# Changes to a minibinder against the sulfur acceptor protein CsdE

Target, CsdE from Saliniradius amylolyticus: MRQLMLAGKQLAPLTPSEQCDDNEVSGCESQVWLILGGDTHAVQLRAYSTSKIIRGLLAVLMEPLQGQSVEKIQAFDSQAYLQLLGLERHLSQSRASGLNAVVKAIQYRCQSL

Starting design, a 69-residue minibinder: HHHESEEEEEELERMAEEALRRFLAALRRFLRALENRGGSSEEEAERIRRILQEMAEEFFRILEMLEAQ

Computed backbone of the complex, before any changes:
Amino acid sequence: MRQLMLAGKQLAPLTPSEQCDDNEVSGCESQVWLILGGDTHAVQLRAYSTSKIIRGLLAVLMEPLQGQSVEKIQAFDSQAYLQLLGLERHLSQSRASGLNAVVKAIQYRCQSL
Amino acid sequence: HHHESEEEEEELERMAEEALRRFLAALRRFLRALENRGGSSEEEAERIRRILQEMAEEFFRILEMLEAQ
Repeated sequence: MRQLMLAGKQLAPLTPSEQCDDNEVSGCESQVWLILGGDTHAVQLRAYSTSKIIRGLLAVLMEPLQGQSVEKIQAFDSQAYLQLLGLERHLSQSRASGLNAVVKAIQYRCQSL
Repeated sequence: HHHESEEEEEELERMAEEALRRFLAALRRFLRALENRGGSSEEEAERIRRILQEMAEEFFRILEMLEAQ
């Protein structure tokens, strides 16, 4: 638990009020909330999930995106990234689909920065 | 129902946490090596990528054991 909490530190904790419907990402098997901050040159990503395993996967997914420009985030290919790391073959269809939904949500919400 | 089962699950969670922590540390080094593109950096990135794939197998093996609990 402590090490998952430390790994999840990359995801900056969300308050209960931030775990609201407006921040929720649809298409995920577990509940996931996503908040964007910063600016178009350095996007700050904050996310949380009720699943310990999904929080770990979110940390892995967001690592190359954290603090990056909108341009780099828009060009990000999550499937290629997960393949490169050897993760894609280990993910269930629902988990892979959920992680892709998170990336799409990040990319979509970057348009409003 | 057995206390042993709860202890086994806690141990598996601790193992998964450690595997993920090691994976994230290696991932950060991999991403930094990709950014620095150069002779030794490309070789380092490839070595780390292979290590990451092995770590992924370990991590998911532990997760499968947890999900079987």

Two binder helices lay across a largely helical site. Helix 1 set L20, F23, L24 and L27 against a mostly nonpolar surface that included target G56, A59, V60 and L85. Helix 2 ran along target L84, G86, H90 and L91 and reached I53. Salt bridges tied binder E13, R28, E57 and E67 to target K52, E63, R89 and R95, respectively.

All structures and binding effects described here were computed, not measured. Each trial changed binder residues in the current lead, initially the starting design, and was compared with it.

## Trial 1: F30Y+E57R+F60L

F30Y+E57R+F60L was predicted to bind worse and was dropped. Binder E57 had paired with target R89, and arginine put a like charge there instead, a plausible source of repulsion. Binder Y30 kept target L84 but lost L85, while the new leucine at 60 held target H90 and L91 and added L87.

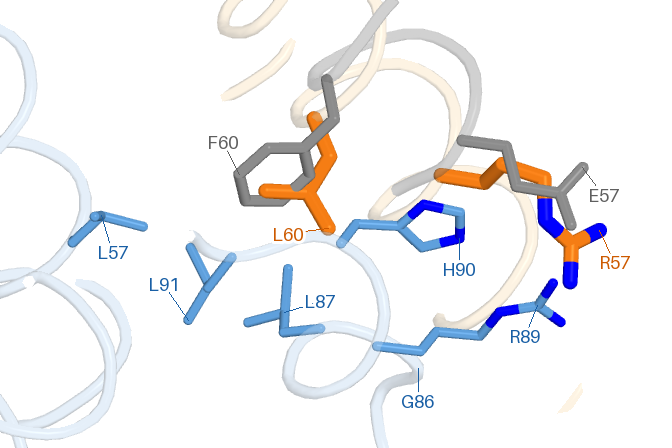
F60L and E57R near target L87, R89, H90 and L91, with old side chains gray, new ones orange and target residues blue. Only one of the repeated predictions is pictured each time, with dashes for its possible hydrogen bonds; a bond that most other predictions lack is treated as absent in the text.

## Trial 2: R21K+L24D

The predicted effect of R21K+L24D was strongly negative, and no reliable complex emerged. Binder R21 had lacked a steady partner, whereas L24 had rested on target A59 and V60. Aspartate holds its charge close to the backbone and may have suited that nonpolar surface poorly.

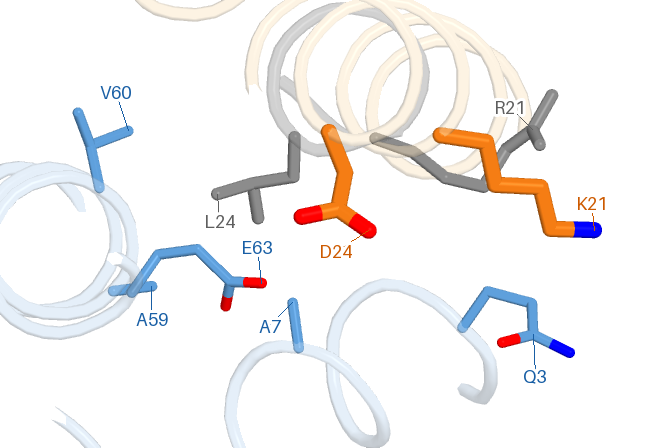
L24D and R21K with target A7, A59, V60 and E63.

## Trial 3: A56Y+F60H

A56Y+F60H was predicted to bind far worse, with the binder's placement uncertain. Binder A56 had only grazed target G86, L87 and H90, but there may have been no room for tyrosine. Histidine also made binder position 60 more polar where it had met target H90 and L91.

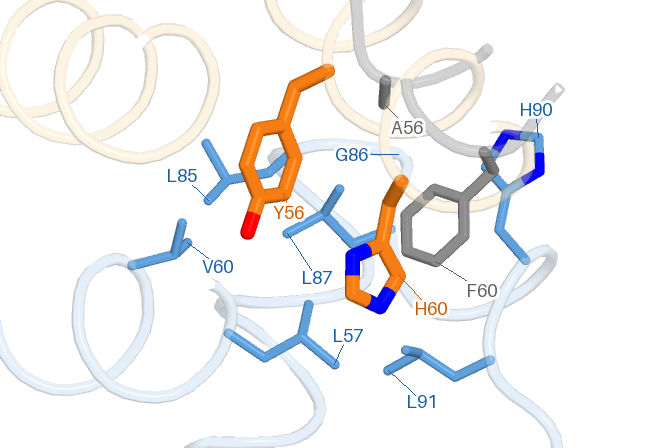
F60H and A56Y laid onto the earlier pose, near target G86, L87, H90 and L91.

## Trial 4: R21V+F30V

For R21V+F30V, the predicted effect was negative. Binder V21 found target A7, but V30 lost the phenylalanine's hold on target L84 and L85, probably because valine was too short. Binder L27 also left target L85. The starting design remained the current lead.

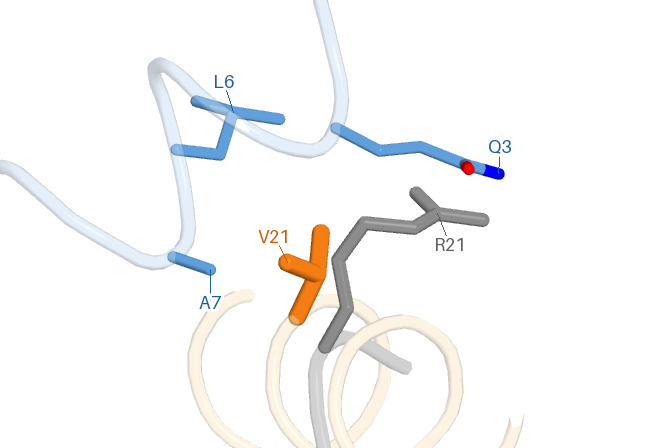
R21V with target Q3, L6 and A7.

## Trial 5: E17I+E57Q

E17I+E57Q was also predicted to bind worse. Binder I17 settled against target K52, whose salt bridge with binder E13 disappeared. Binder Q57 kept target H90 but, being neutral, gave up the bridge to R89. The new packing apparently brought too little, though neither loss could be singled out as the cause.

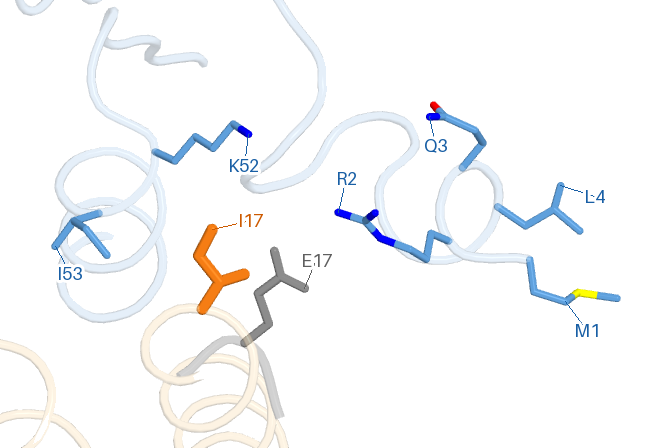
E17I with target R2, K52 and I53.

## Trial 6: R21E+F59Y+F60L

R21E+F59Y+F60L was predicted to bind better and became the current lead. The pose shifted, and binder E21 met target K9, a lysine better matched to an acid than to arginine. Binder Y59 brushed target I53, G56 and L57, where phenylalanine had made no steady contact. Binder L60 added target G86 and L87 to H90 and L91, suggesting that leucine fitted this loop well. No single change could take the credit.

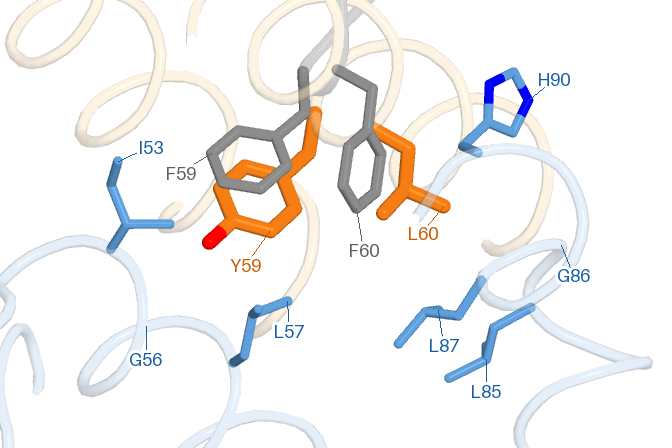
F60L and F59Y near target I53, G56, L57, L87 and H90.

## Trial 7: R28K+Y59D+L63K

The prediction for R28K+Y59D+L63K was strongly negative, without a dependable pose. R28K preserved the charge that had paired with target E63. The other changes put charges where binder Y59 and L63 had faced target I53 and L57, and the cost of shielding those charges from water seemed the likelier problem.

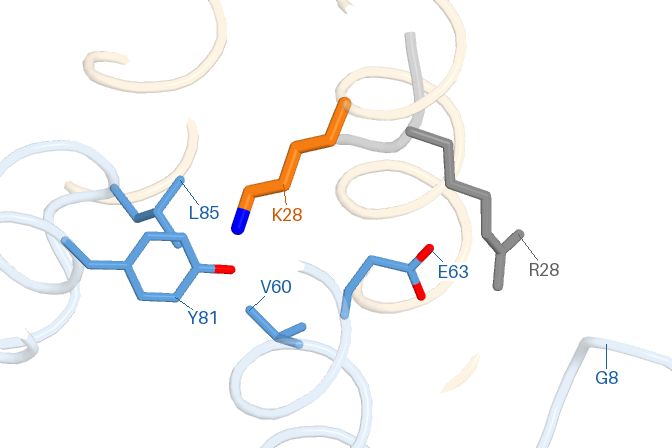
R28K laid onto the earlier pose, near target V60, E63 and Y81.

## Trial 8: E17A+L24K

E17A+L24K had a positive predicted effect and was carried forward. The pose moved again. Binder position 24 exchanged target A59 and V60 for E63, an acid suited to lysine's long, positively tipped chain, while binder L20 took over target A59. Binder A17 touched target G8 and gave up the salt bridge that E17 had by then formed with target K52, but binder E9 supplied a new one. The gain may have reflected this whole rearrangement.

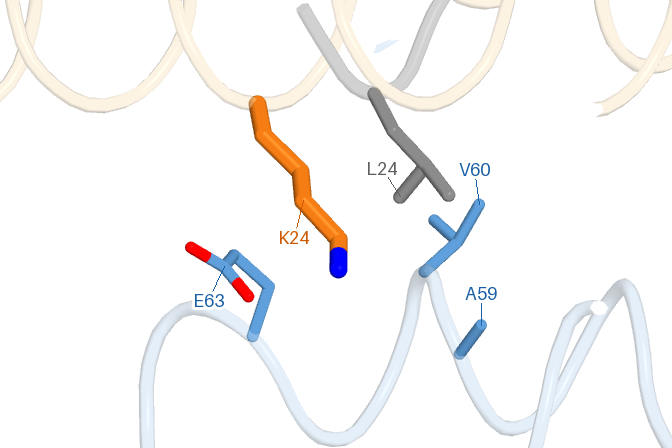
L24K with target A59, V60 and E63.

## Trial 9: L27V+E35Q+Y59H

L27V+E35Q+Y59H was predicted to bind much worse than the current lead. Binder V27 still met target E63 and P64, and Q35 only skimmed target K72. Binder H59 stayed on target G56 and V60 but traded tyrosine's hydrogen bond to the G56 backbone for one to Q10. Binder L52 lost target L84 and L85, and binder L63 lost target L57. Packing may have loosened, but the local contacts did not explain so large a drop.

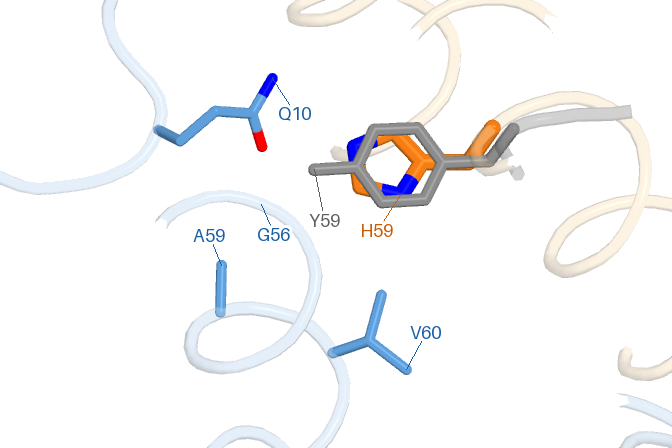
Y59H with target Q10, G56, A59 and V60.

## Trial 10: Q53M+E57D+Y59K

Q53M+E57D+Y59K gave a strongly negative predicted effect, and the binder could not be placed reliably. Methionine could not reproduce binder Q53's hydrogen bond to the target L84 backbone. Aspartate shortened the acid that had reached target R89, and lysine replaced the ring lying on target G56 and V60 with a charged chain. Any of these could have contributed.

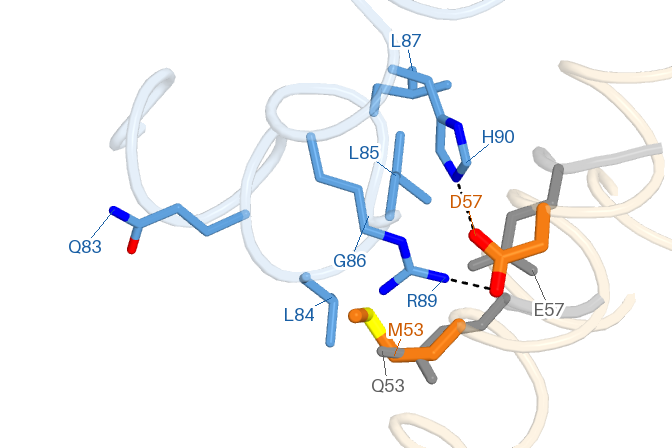
Q53M and E57D near target L84, L85, R89 and H90.

## Trial 11: F30Y+A45I+E57L

F30Y+A45I+E57L was predicted to bind better and became the current lead. Binder Y30 stayed on target L84, and position 45 had no steady partner before or after. Binder L57 exchanged the salt bridge to target R89 for packing against H90. A nonpolar chain may suit that ring, although the contacts did not reveal which change helped.

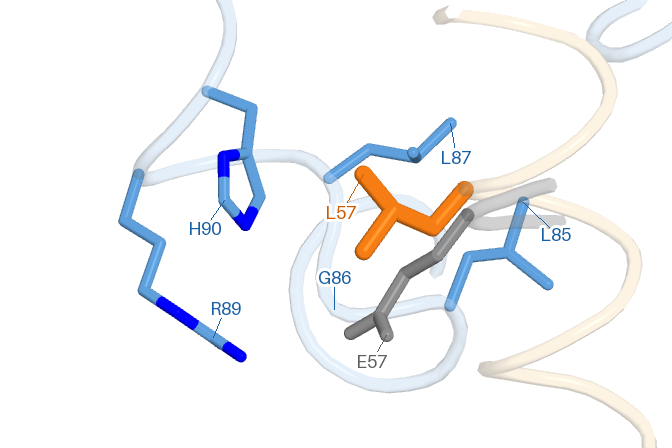
E57L with target L87, R89 and H90.

## Trial 12: K24E+L52Y

With K24E+L52Y, predicted binding was far worse and no trustworthy pose remained. K24E reversed the charge that had formed a salt bridge with target E63. Binder L52 had nestled against target L84 and L85, where a larger, rigid tyrosine may not have fitted.

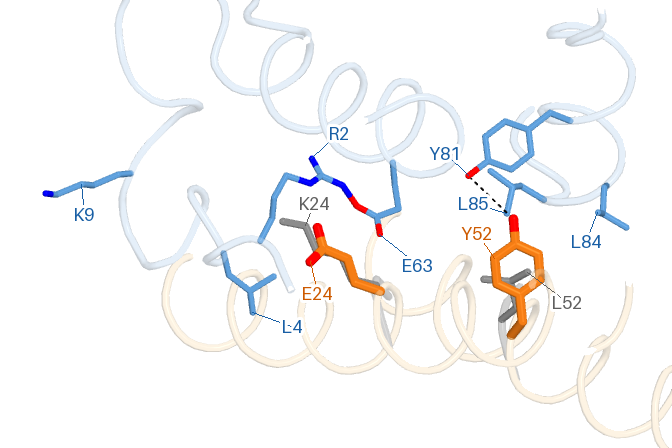
K24E and L52Y near target E63, Y81, L84 and L85.

## Trial 13: E21R+F23Q+Y30M

The predicted effect of E21R+F23Q+Y30M was negative. Binder R21 left target K9 and only grazed L4, while M30 kept target L84. Binder Q23 retained target V60 but lost L85, so a polar amide was probably a poor substitute for phenylalanine between those nonpolar residues. The changes were dropped.

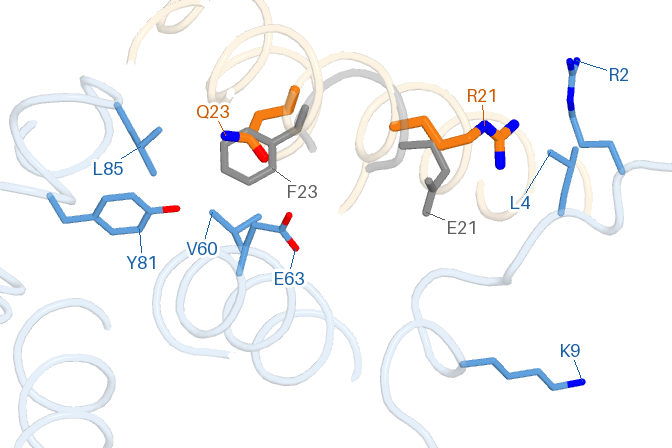
F23Q and E21R near target L4, K9, V60 and L85.

## Trial 14: L57E+L60M

L57E+L60M left predicted binding about the same, and the current lead stayed. Binder E57 restored the bridge to target R89 while touching H90. Binder M60 kept target L87, lost L91 and added target L57 and H90. Both positions seemed to allow alternatives, unless opposing effects canceled.

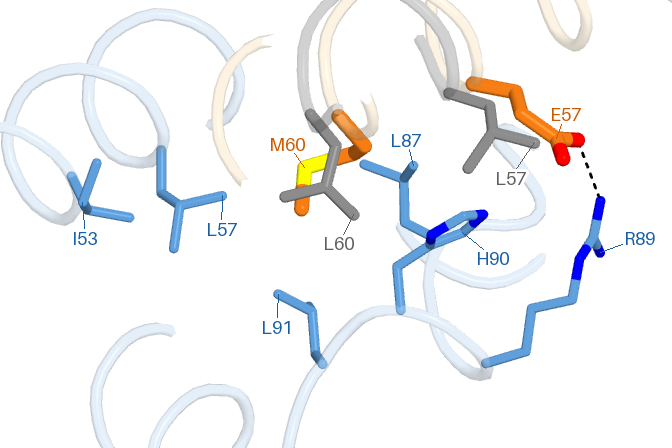
L60M and L57E near target L57, L87, R89, H90 and L91.

## Trial 15: S5R+A17E+Y59F

The predicted effect of S5R+A17E+Y59F was roughly neutral, and it was not adopted. In a shifted pose, binder R5 had no steady partner and E17 only brushed target M5 and L6. Binder F59 lost the hydrogen bond to the target G56 backbone but still covered G56 and V60, suggesting that the ring mattered more than its hydroxyl.

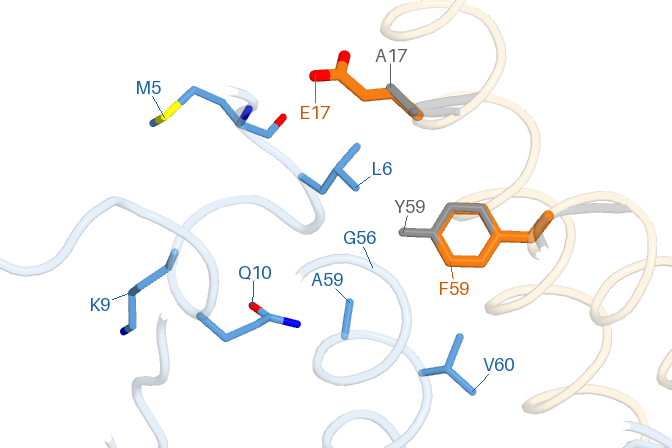
Y59F and A17E near target M5, L6, G56 and V60.

## Trial 16: R49A+L52Y+L60D

R49A+L52Y+L60D was predicted to bind far worse and yielded no convincing complex. Alanine removed the long binder side chain that had lain on target L84, and tyrosine again enlarged binder position 52 beside it. Aspartate introduced a charge where binder L60 had met target L87 and L91, a likely mismatch with two leucines.

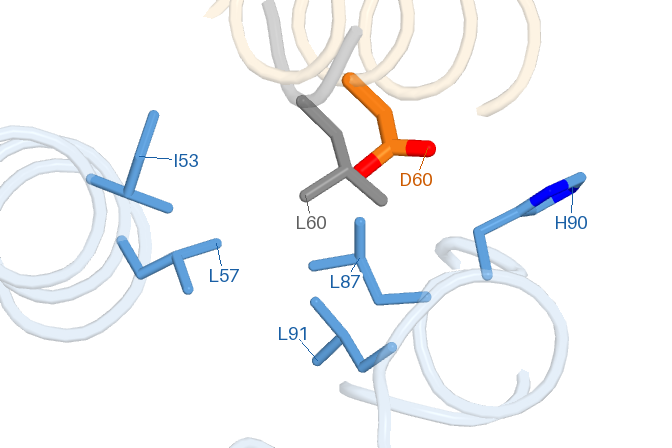
L60D with target L87, H90 and L91.

## Trial 17: E21Q+K24E+Y59H

E21Q+K24E+Y59H was predicted to bind about as well as the current lead, which was kept. Binder Q21 moved from target K9 to G8, H59 retained only packing on target G56, and E24 lay against target E63 despite their like charges. Tolerance of K24E and Y59H here cast suspicion on L52Y in trial 12 and, less clearly, L27V in trial 9, though neither was tried alone.

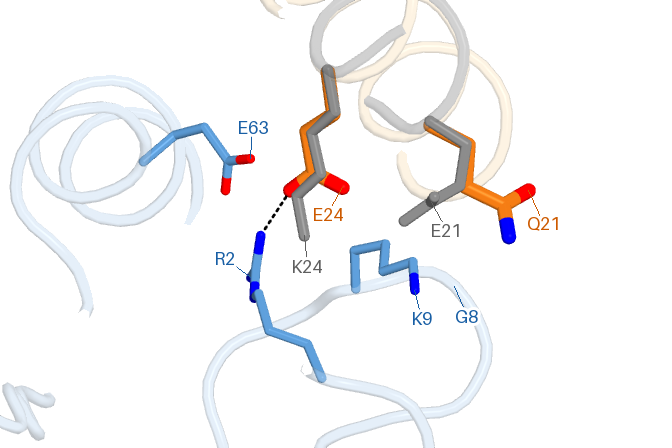
K24E and E21Q near target G8, K9 and E63.

## The best design

The design from trial 11 was the best overall, carrying E17A+R21E+L24K+F30Y+A45I+E57L+F59Y+F60L. It was predicted to bind far better than the start, with a confidently modelled interface.

Final sequence: HHHESEEEEEELERMAAEALERFKAALRRYLRALENRGGSSEEEIERIRRILQEMALEYLRILEMLEAQ

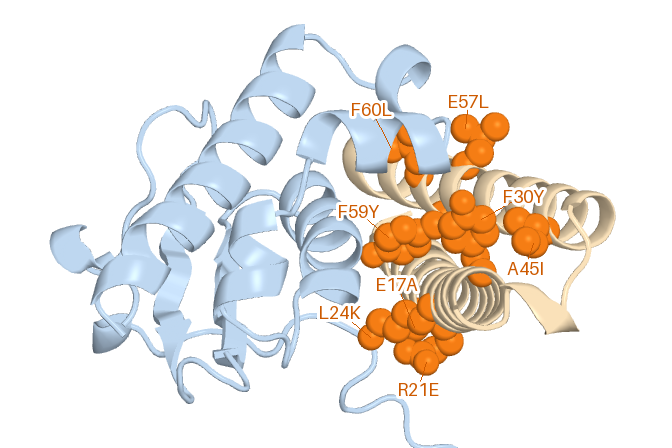
The final complex, with the target pale blue, the binder pale orange and side chains that differ from the start as orange spheres.

## What CsdE wants from a binder

The predictions favored a nonpolar center. On helix 1, that meant leucine at 20 against target A59, phenylalanine at 23 against target V60 and L85, leucine at 27 beside target P64, and an aromatic ring at 30 on target L84. On helix 2, they favored leucine at 52 against target L84 and L85, a small residue at 56 and leucine or methionine at 60 beside target L87, a ring at 59 over target G56, and leucine at 63 against target I53 and L57.

Around that center, the best model paired binder E9 and E13 with target K52, binder K24 with target E63, and binder E67 with target R95. Binder Q53 hydrogen-bonded to the target L84 backbone. Binder positions 21, 24 and 57 appeared more forgiving, so not every salt bridge seemed essential.

Because changes always came in groups, the cautions are inferences. The predictions argued against charges at binder positions 59, 60 and 63, tyrosine at 52 or 56, valine at 27 or 30, glutamine at 23, aspartate at 24, and arginine at 57 facing target R89.